# A nanobody against a barstar domain protein

The target is a barstar (barnase inhibitor) domain-containing protein from Actinomycetes: MTDSALVVDLRGRRIETLDGFWDAVTGPCGLPAWFGRNLDAWSDTIDGRGISAVVDRHPTLAVHVDRTGLFAGDRRDARALAATFDGVRNRLFVHPVRVRRHP

The starting nanobody is: EVQLLESGGGEVQPGGSLRLSCAASGFTISSYAIHWYRQAPGKQREWVSTILSGGSAGYAESVKGRFTISRDNAKNTLYLQMSSLRAEDTAVYYCARFDLTLGGTWVWGQGTLVTVKP

The predicted pose of the binder on its target:
Amino acid sequence: MTDSALVVDLRGRRIETLDGFWDAVTGPCGLPAWFGRNLDAWSDTIDGRGISAVVDRHPTLAVHVDRTGLFAGDRRDARALAATFDGVRNRLFVHPVRVRRHP
Amino acid sequence: EVQLLESGGGEVQPGGSLRLSCAASGFTISSYAIHWYRQAPGKQREWVSTILSGGSAGYAESVKGRFTISRDNAKNTLYLQMSSLRAEDTAVYYCARFDLTLGGTWVWGQGTLVTVKP
């Protein structure tokens, strides 16, 4: 186990749904092929541990996302996902979106 | 204190079946991911199967379709139903849980030996 956080920086990615979130974290978090792609499986992975060797090598996890798509509003599924992060060992950072330039 | 105790190992012919049990104490098994691992003589311990807190299960490719993980929450007991056993399944089988309360460590049972005769 290392002293450093596992930092999963997803800013710049278009994440519209929970399925999109699972797709985005699969590689960086070393999720097994049998990962159940649901909030209970995610909580088992990041909080209970013993699921991913990549996650387990780090004492803490920090996930960074933009306040877009899934995270833009007050969606029930986004709130449920955020609730899986305890704010201490496992943290979700939702970053304000910079002023958009549109041609 | 978190404790795990395996039982049900023994000798079996190729193609035979066995059911392993893992009695858990000190925690509620439905609240955690619980695992089966095995270690064959002279080899590293390898993952066999996991049941998640929600009841979904995963299996190593080498056992998929032949082994079934399950649990009885009322008895706080984990099971591994093994069928179509092969010589390469010979190993000491361990149940295990990851315990984060001590900075992250595995809690293992003492193991139960499964021998598939040639």

Numbering is sequential along each chain, not by an antibody scheme. All structures and outcomes here reflect how a prediction model sees the interface, and none is a laboratory measurement.

The site combines the target's helical residues A41 and D44 with its loop residues W34, R49, G50, I51 and R89. The nanobody's framework W47 and CDR2 residues T50 and L52 gather around target W34, while its S53 hydrogen-bonds to target D44. H35 in CDR1 and F98 and W106 in CDR3 lie against target G50, and L100 of CDR3 meets both target arginines.

## CDR contacts around the target's G50 loop

The mutant Y59M/F98S is strongly disfavored by the calculation relative to the starting design. Y59 in CDR2 has no consistent partner, whereas the F98 ring covers target R49 and G50. The mutant cannot be placed reliably on the target. Losing the ring is the likelier cause, although the two mutations are not separated.

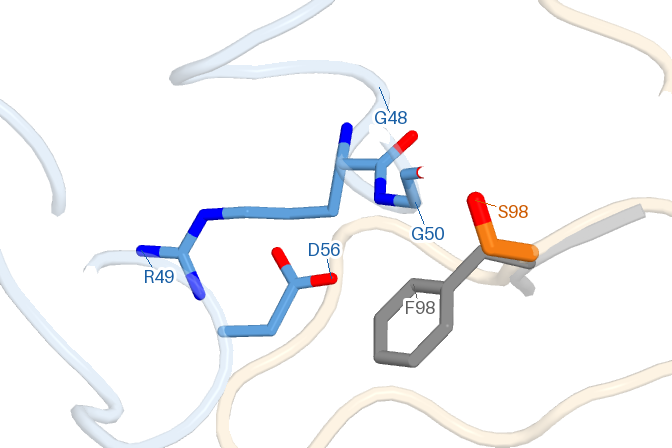
F98S overlaid on the earlier pose near target R49, G50 and D56, with the old side chain gray, the new one orange and target residues blue. Dashes in these pictures mark polar contacts in a single prediction; the description keeps to bonds found in a majority of the models.

A33P, in CDR1, is expected to be a much stronger binder and becomes the current lead. Alanine only grazes target D44 and I51, but proline rests against both and against G48. Nanobody F98 also gains contacts with target M1 and D56. The compact ring probably fills a gap and may steady the loop.

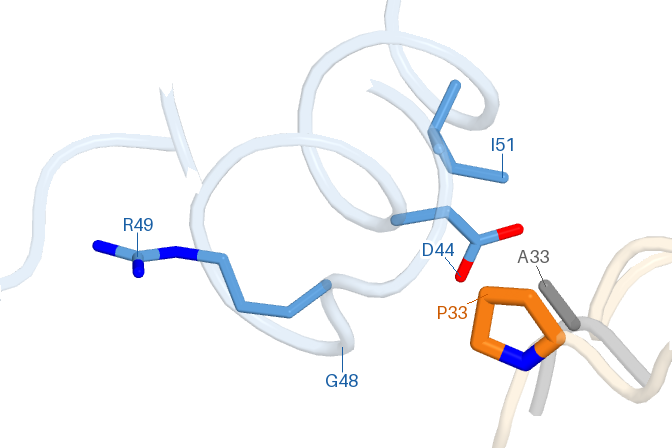
A33P with target D44, G48, R49 and I51.

## CDR2 at target D44, CDR3 at the target arginines

With P33 in place, S53T leaves predicted binding about the same and is not kept. Threonine preserves both the backbone and side-chain hydrogen bonds to target D44. It adds some packing against that residue, with no evident benefit.

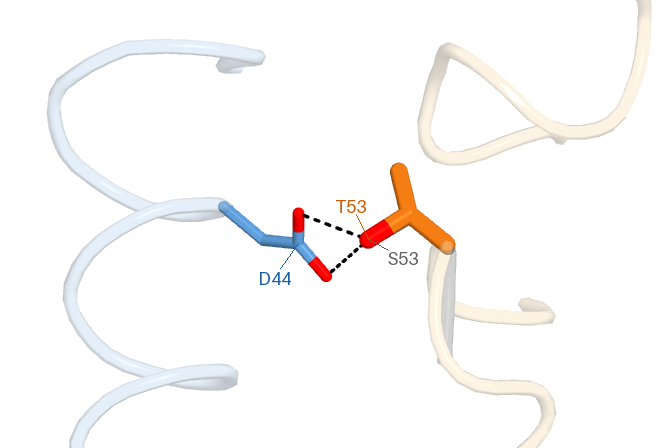
S53T beside target D44.

The calculation disfavors L100E. In the current lead, this CDR3 leucine touches target M1, R49 and R89, and glutamate retains only R89. Nanobody P33 also loses target G48, and F98 loses target M1 and D56. An acid might seem suited to arginines, but their hydrocarbon stems and the methionine appear to prefer a nonpolar partner.

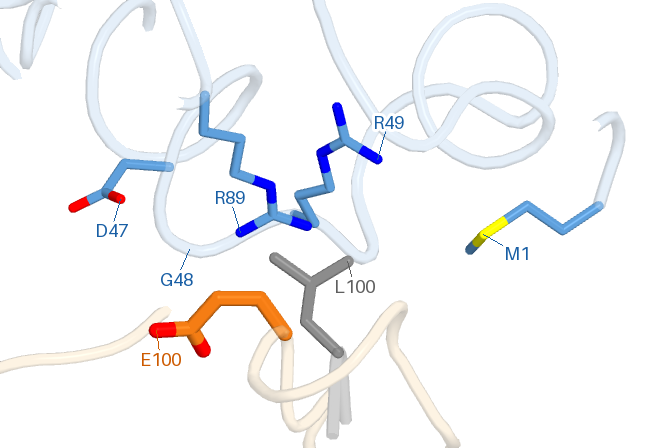
L100E with target M1, R49 and R89.

S53G/G58P is expected to bind much more weakly, and no dependable complex emerges. Glycine removes the hydroxyl that bonds to target D44, while proline constrains a CDR2 position that just brushes target W34. Either mutation could be responsible.

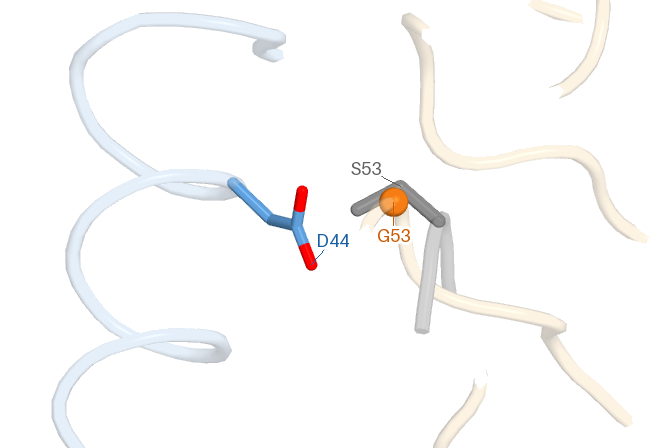
S53G beside target D44.

F98W is disfavored by the calculation. Phenylalanine reaches target M1, R49, G50 and D56, whereas tryptophan keeps only R49 and D56. The larger ring presumably sits less snugly against the backbone exposed at target G50.

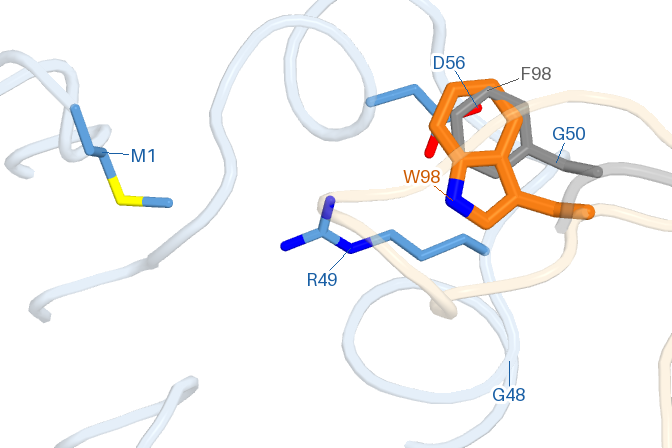
F98W among target M1, R49, G50 and D56.

L100D is expected to be a far weaker binder than the current lead. Aspartate forms a salt bridge with target R89 but gives up the leucine's packing, and nanobody F98 loses target M1. As with glutamate, charge seems a poor exchange for nonpolar surface, and the shorter acid offers even less of that surface.

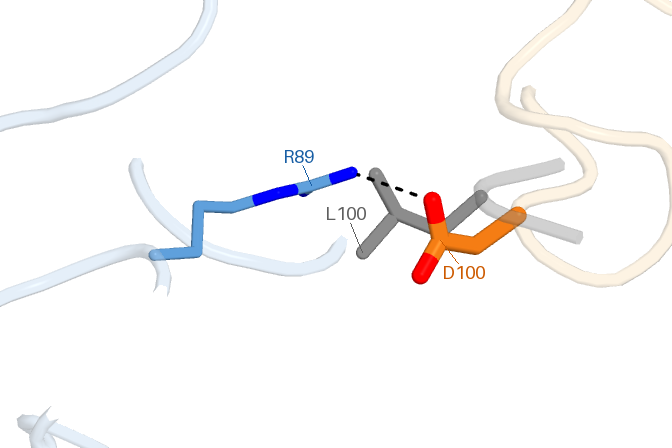
L100D beside target R89, with the earlier nanobody overlaid on the new pose.

## The flanks at target W34, D44 and D56

The calculation strongly disfavors L52N/F98M and finds no convincing binding arrangement. L52 in the current lead nestles among target W34, A41, D44 and I51, so asparagine puts a polar amide into a largely nonpolar patch. Methionine meanwhile replaces the flat CDR3 ring with a flexible chain. Both mutations plausibly cost packing.

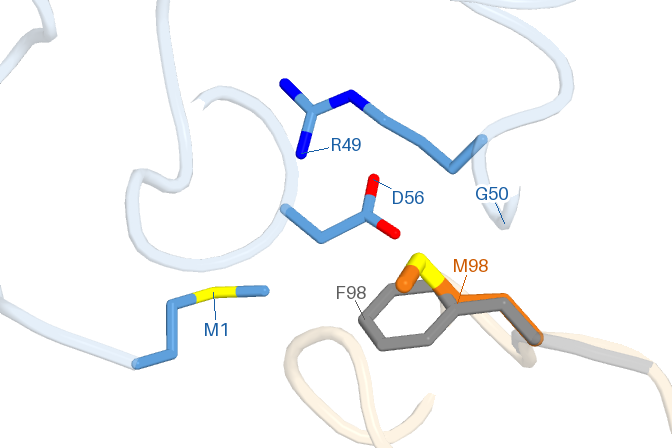
F98M overlaid on the earlier pose, with target M1, R49, G50 and D56.

For S53Q, the expectation is a weaker binder. Glutamine keeps both hydrogen bonds to target D44 and packs against it, just as threonine does, so the contacts do not explain the decline. Holding a longer, more flexible side chain in place may carry a cost.

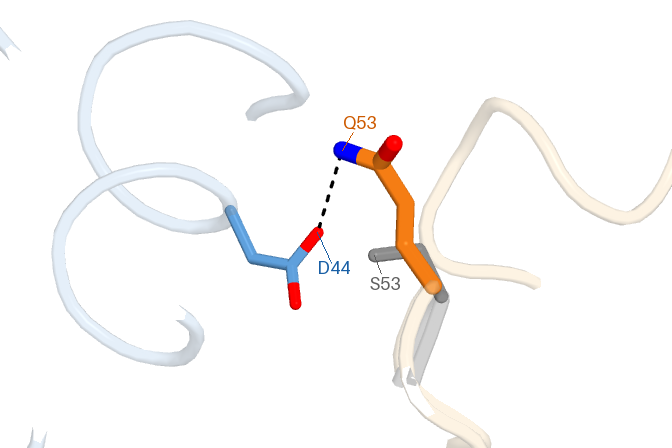
S53Q beside target D44.

F98N is heavily disfavored by the calculation. Replacing the ring that spans target M1, R49, G50 and D56 with a small amide is enough to leave the nanobody without a reliable placement. This suggests that the interface depends on broad packing at this CDR3 position.

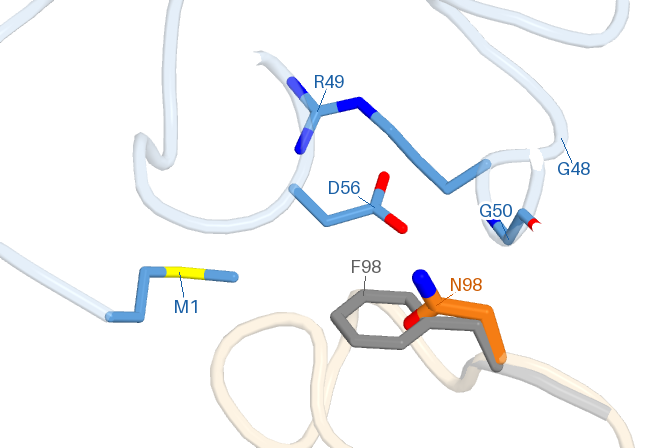
F98N overlaid on the earlier pose, near target M1, R49, G50 and D56.

G58L is expected to be a much weaker binder. The glycine makes only glancing contact with target W34, yet the leucine mutant yields no trustworthy complex. There may be no room for a bulky side chain, or CDR2 may need a backbone shape that glycine adopts easily.

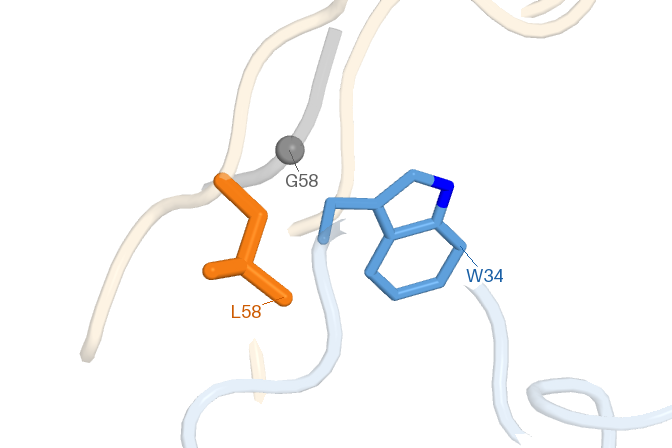
G58L beside target W34.

## CDR1 and CDR3 around target R49 and G50

F98R/G104F is strongly disfavored by the calculation. Arginine still lies against target R49 and G50 and forms a salt bridge with D56. Phenylalanine reaches target M1, R49 and R89, where glycine only skimmed M1. However, nanobody H35 loses its hydrogen bond to the target G50 backbone, so the new CDR3 contacts may come at the expense of the central fit.

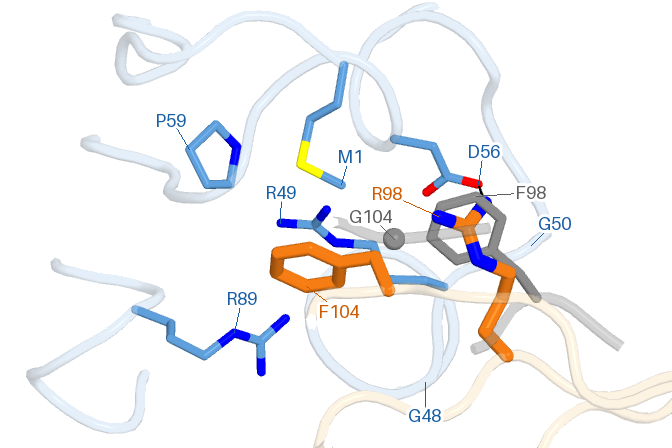
F98R/G104F with target M1, R49, G50, D56 and R89.

Much weaker binding is expected of P33Q/G103Y, whose position on the target becomes uncertain. Glutamine replaces the proline fitted against target D44, G48 and I51, and tyrosine adds bulk at a CDR3 glycine on the fringe of target M1. Their separate effects are unknown.

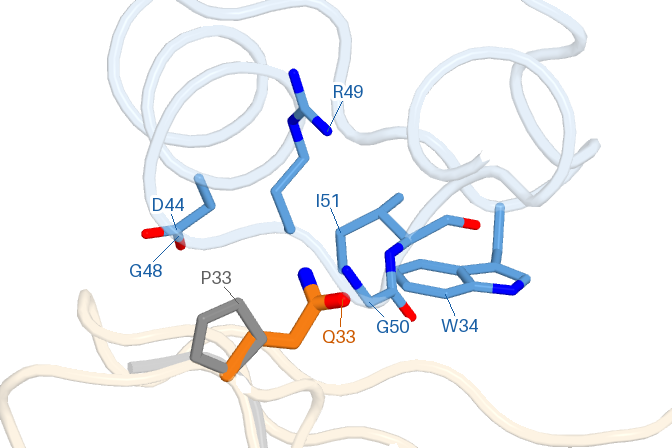
P33Q overlaid on the earlier pose, with target D44, G48 and I51.

The calculation disfavors H35S/W106H by a wide margin. Both original side chains press on target G50, and H35 hydrogen-bonds to its backbone. The smaller replacements scarcely reach it, and the bond is lost. Because glycine has no side chain to extend, its partners probably must span the distance themselves.

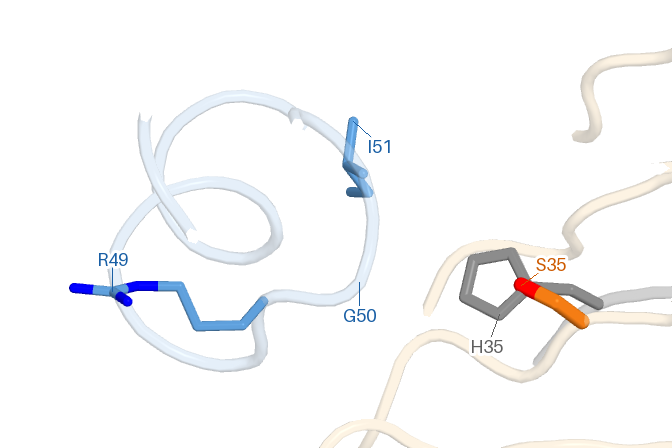
H35S with target R49, G50 and I51.

## The charged residues D44 and R89 of the target

S53T/T101D is favored by the calculation and becomes the current lead. T53 keeps the hydrogen bonds to target D44 and adds packing. In CDR3, T101 has no regular partner, whereas D101 lightly touches target R89; nanobody F98 loses target M1. Since S53T alone is neutral, the gain points to T101D, by itself or together with T53. An acid here may attract target R89 while leaving the nanobody's L100 packing intact.

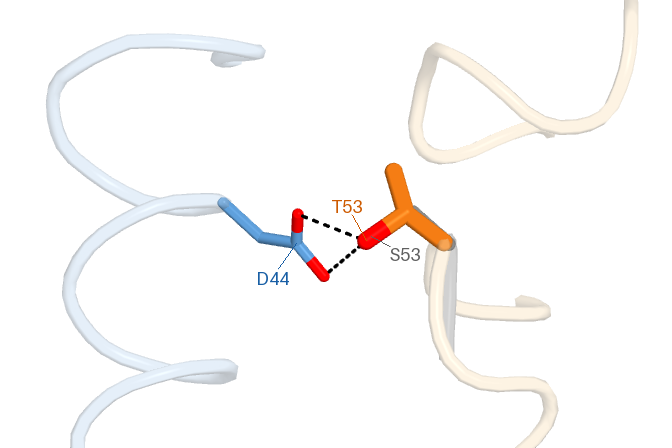
S53T beside target D44.

L52R/D101R is expected to be a far weaker binder than this lead, and it has no well-defined bound position. One arginine replaces the leucine lying against target W34, D44 and I51, and the other reverses the charge near target R89. Disrupted packing and charge repulsion could both contribute.

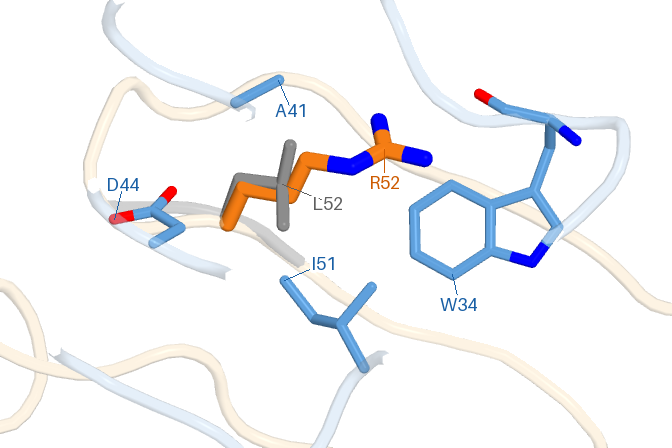
L52R overlaid on the earlier pose, with target W34, A41, D44 and I51.

## The whole interface

The best design carries A33P/S53T/T101D. Its interface is predicted with confidence, and it is expected to be a much stronger binder than the starting nanobody.

Its sequence is: EVQLLESGGGEVQPGGSLRLSCAASGFTISSYPIHWYRQAPGKQREWVSTILTGGSAGYAESVKGRFTISRDNAKNTLYLQMSSLRAEDTAVYYCARFDLDLGGTWVWGQGTLVTVKP

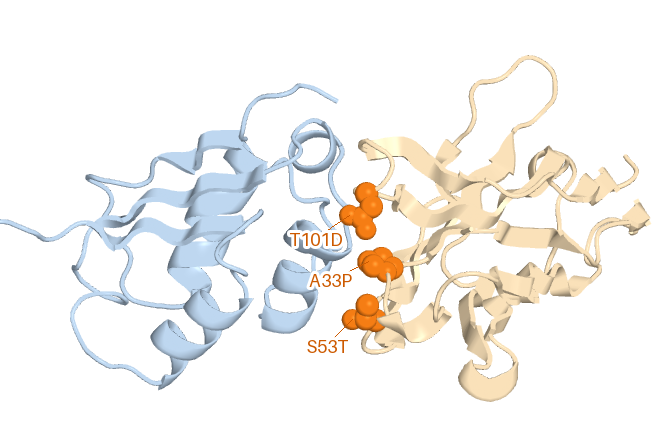
The whole final complex, with the target pale blue, the nanobody pale orange and the side chains changed by A33P/S53T/T101D as orange spheres.

The predictions favor a binder that closely encloses the target's G48 to I51 stretch. On the nanobody, that means a compact proline at 33, phenylalanine at 98 and nonpolar leucine at 100, with H35 and W106 retained against target G50. Nanobody W47, T50 and L52 cover target W34, and a small hydroxyl side chain at 53, serine or threonine, suits target D44. Negative charge appears useful at the peripheral nanobody position 101, near target R89.

The predictions argue against acids at nanobody position 100, a larger ring or small polar group at 98, glutamine at 53 and bulk at 58. Polar or charged replacements for L52 also fare poorly, though only paired mutations test them. On this target, a new salt bridge does not appear to repay the loss of close packing or a backbone hydrogen bond.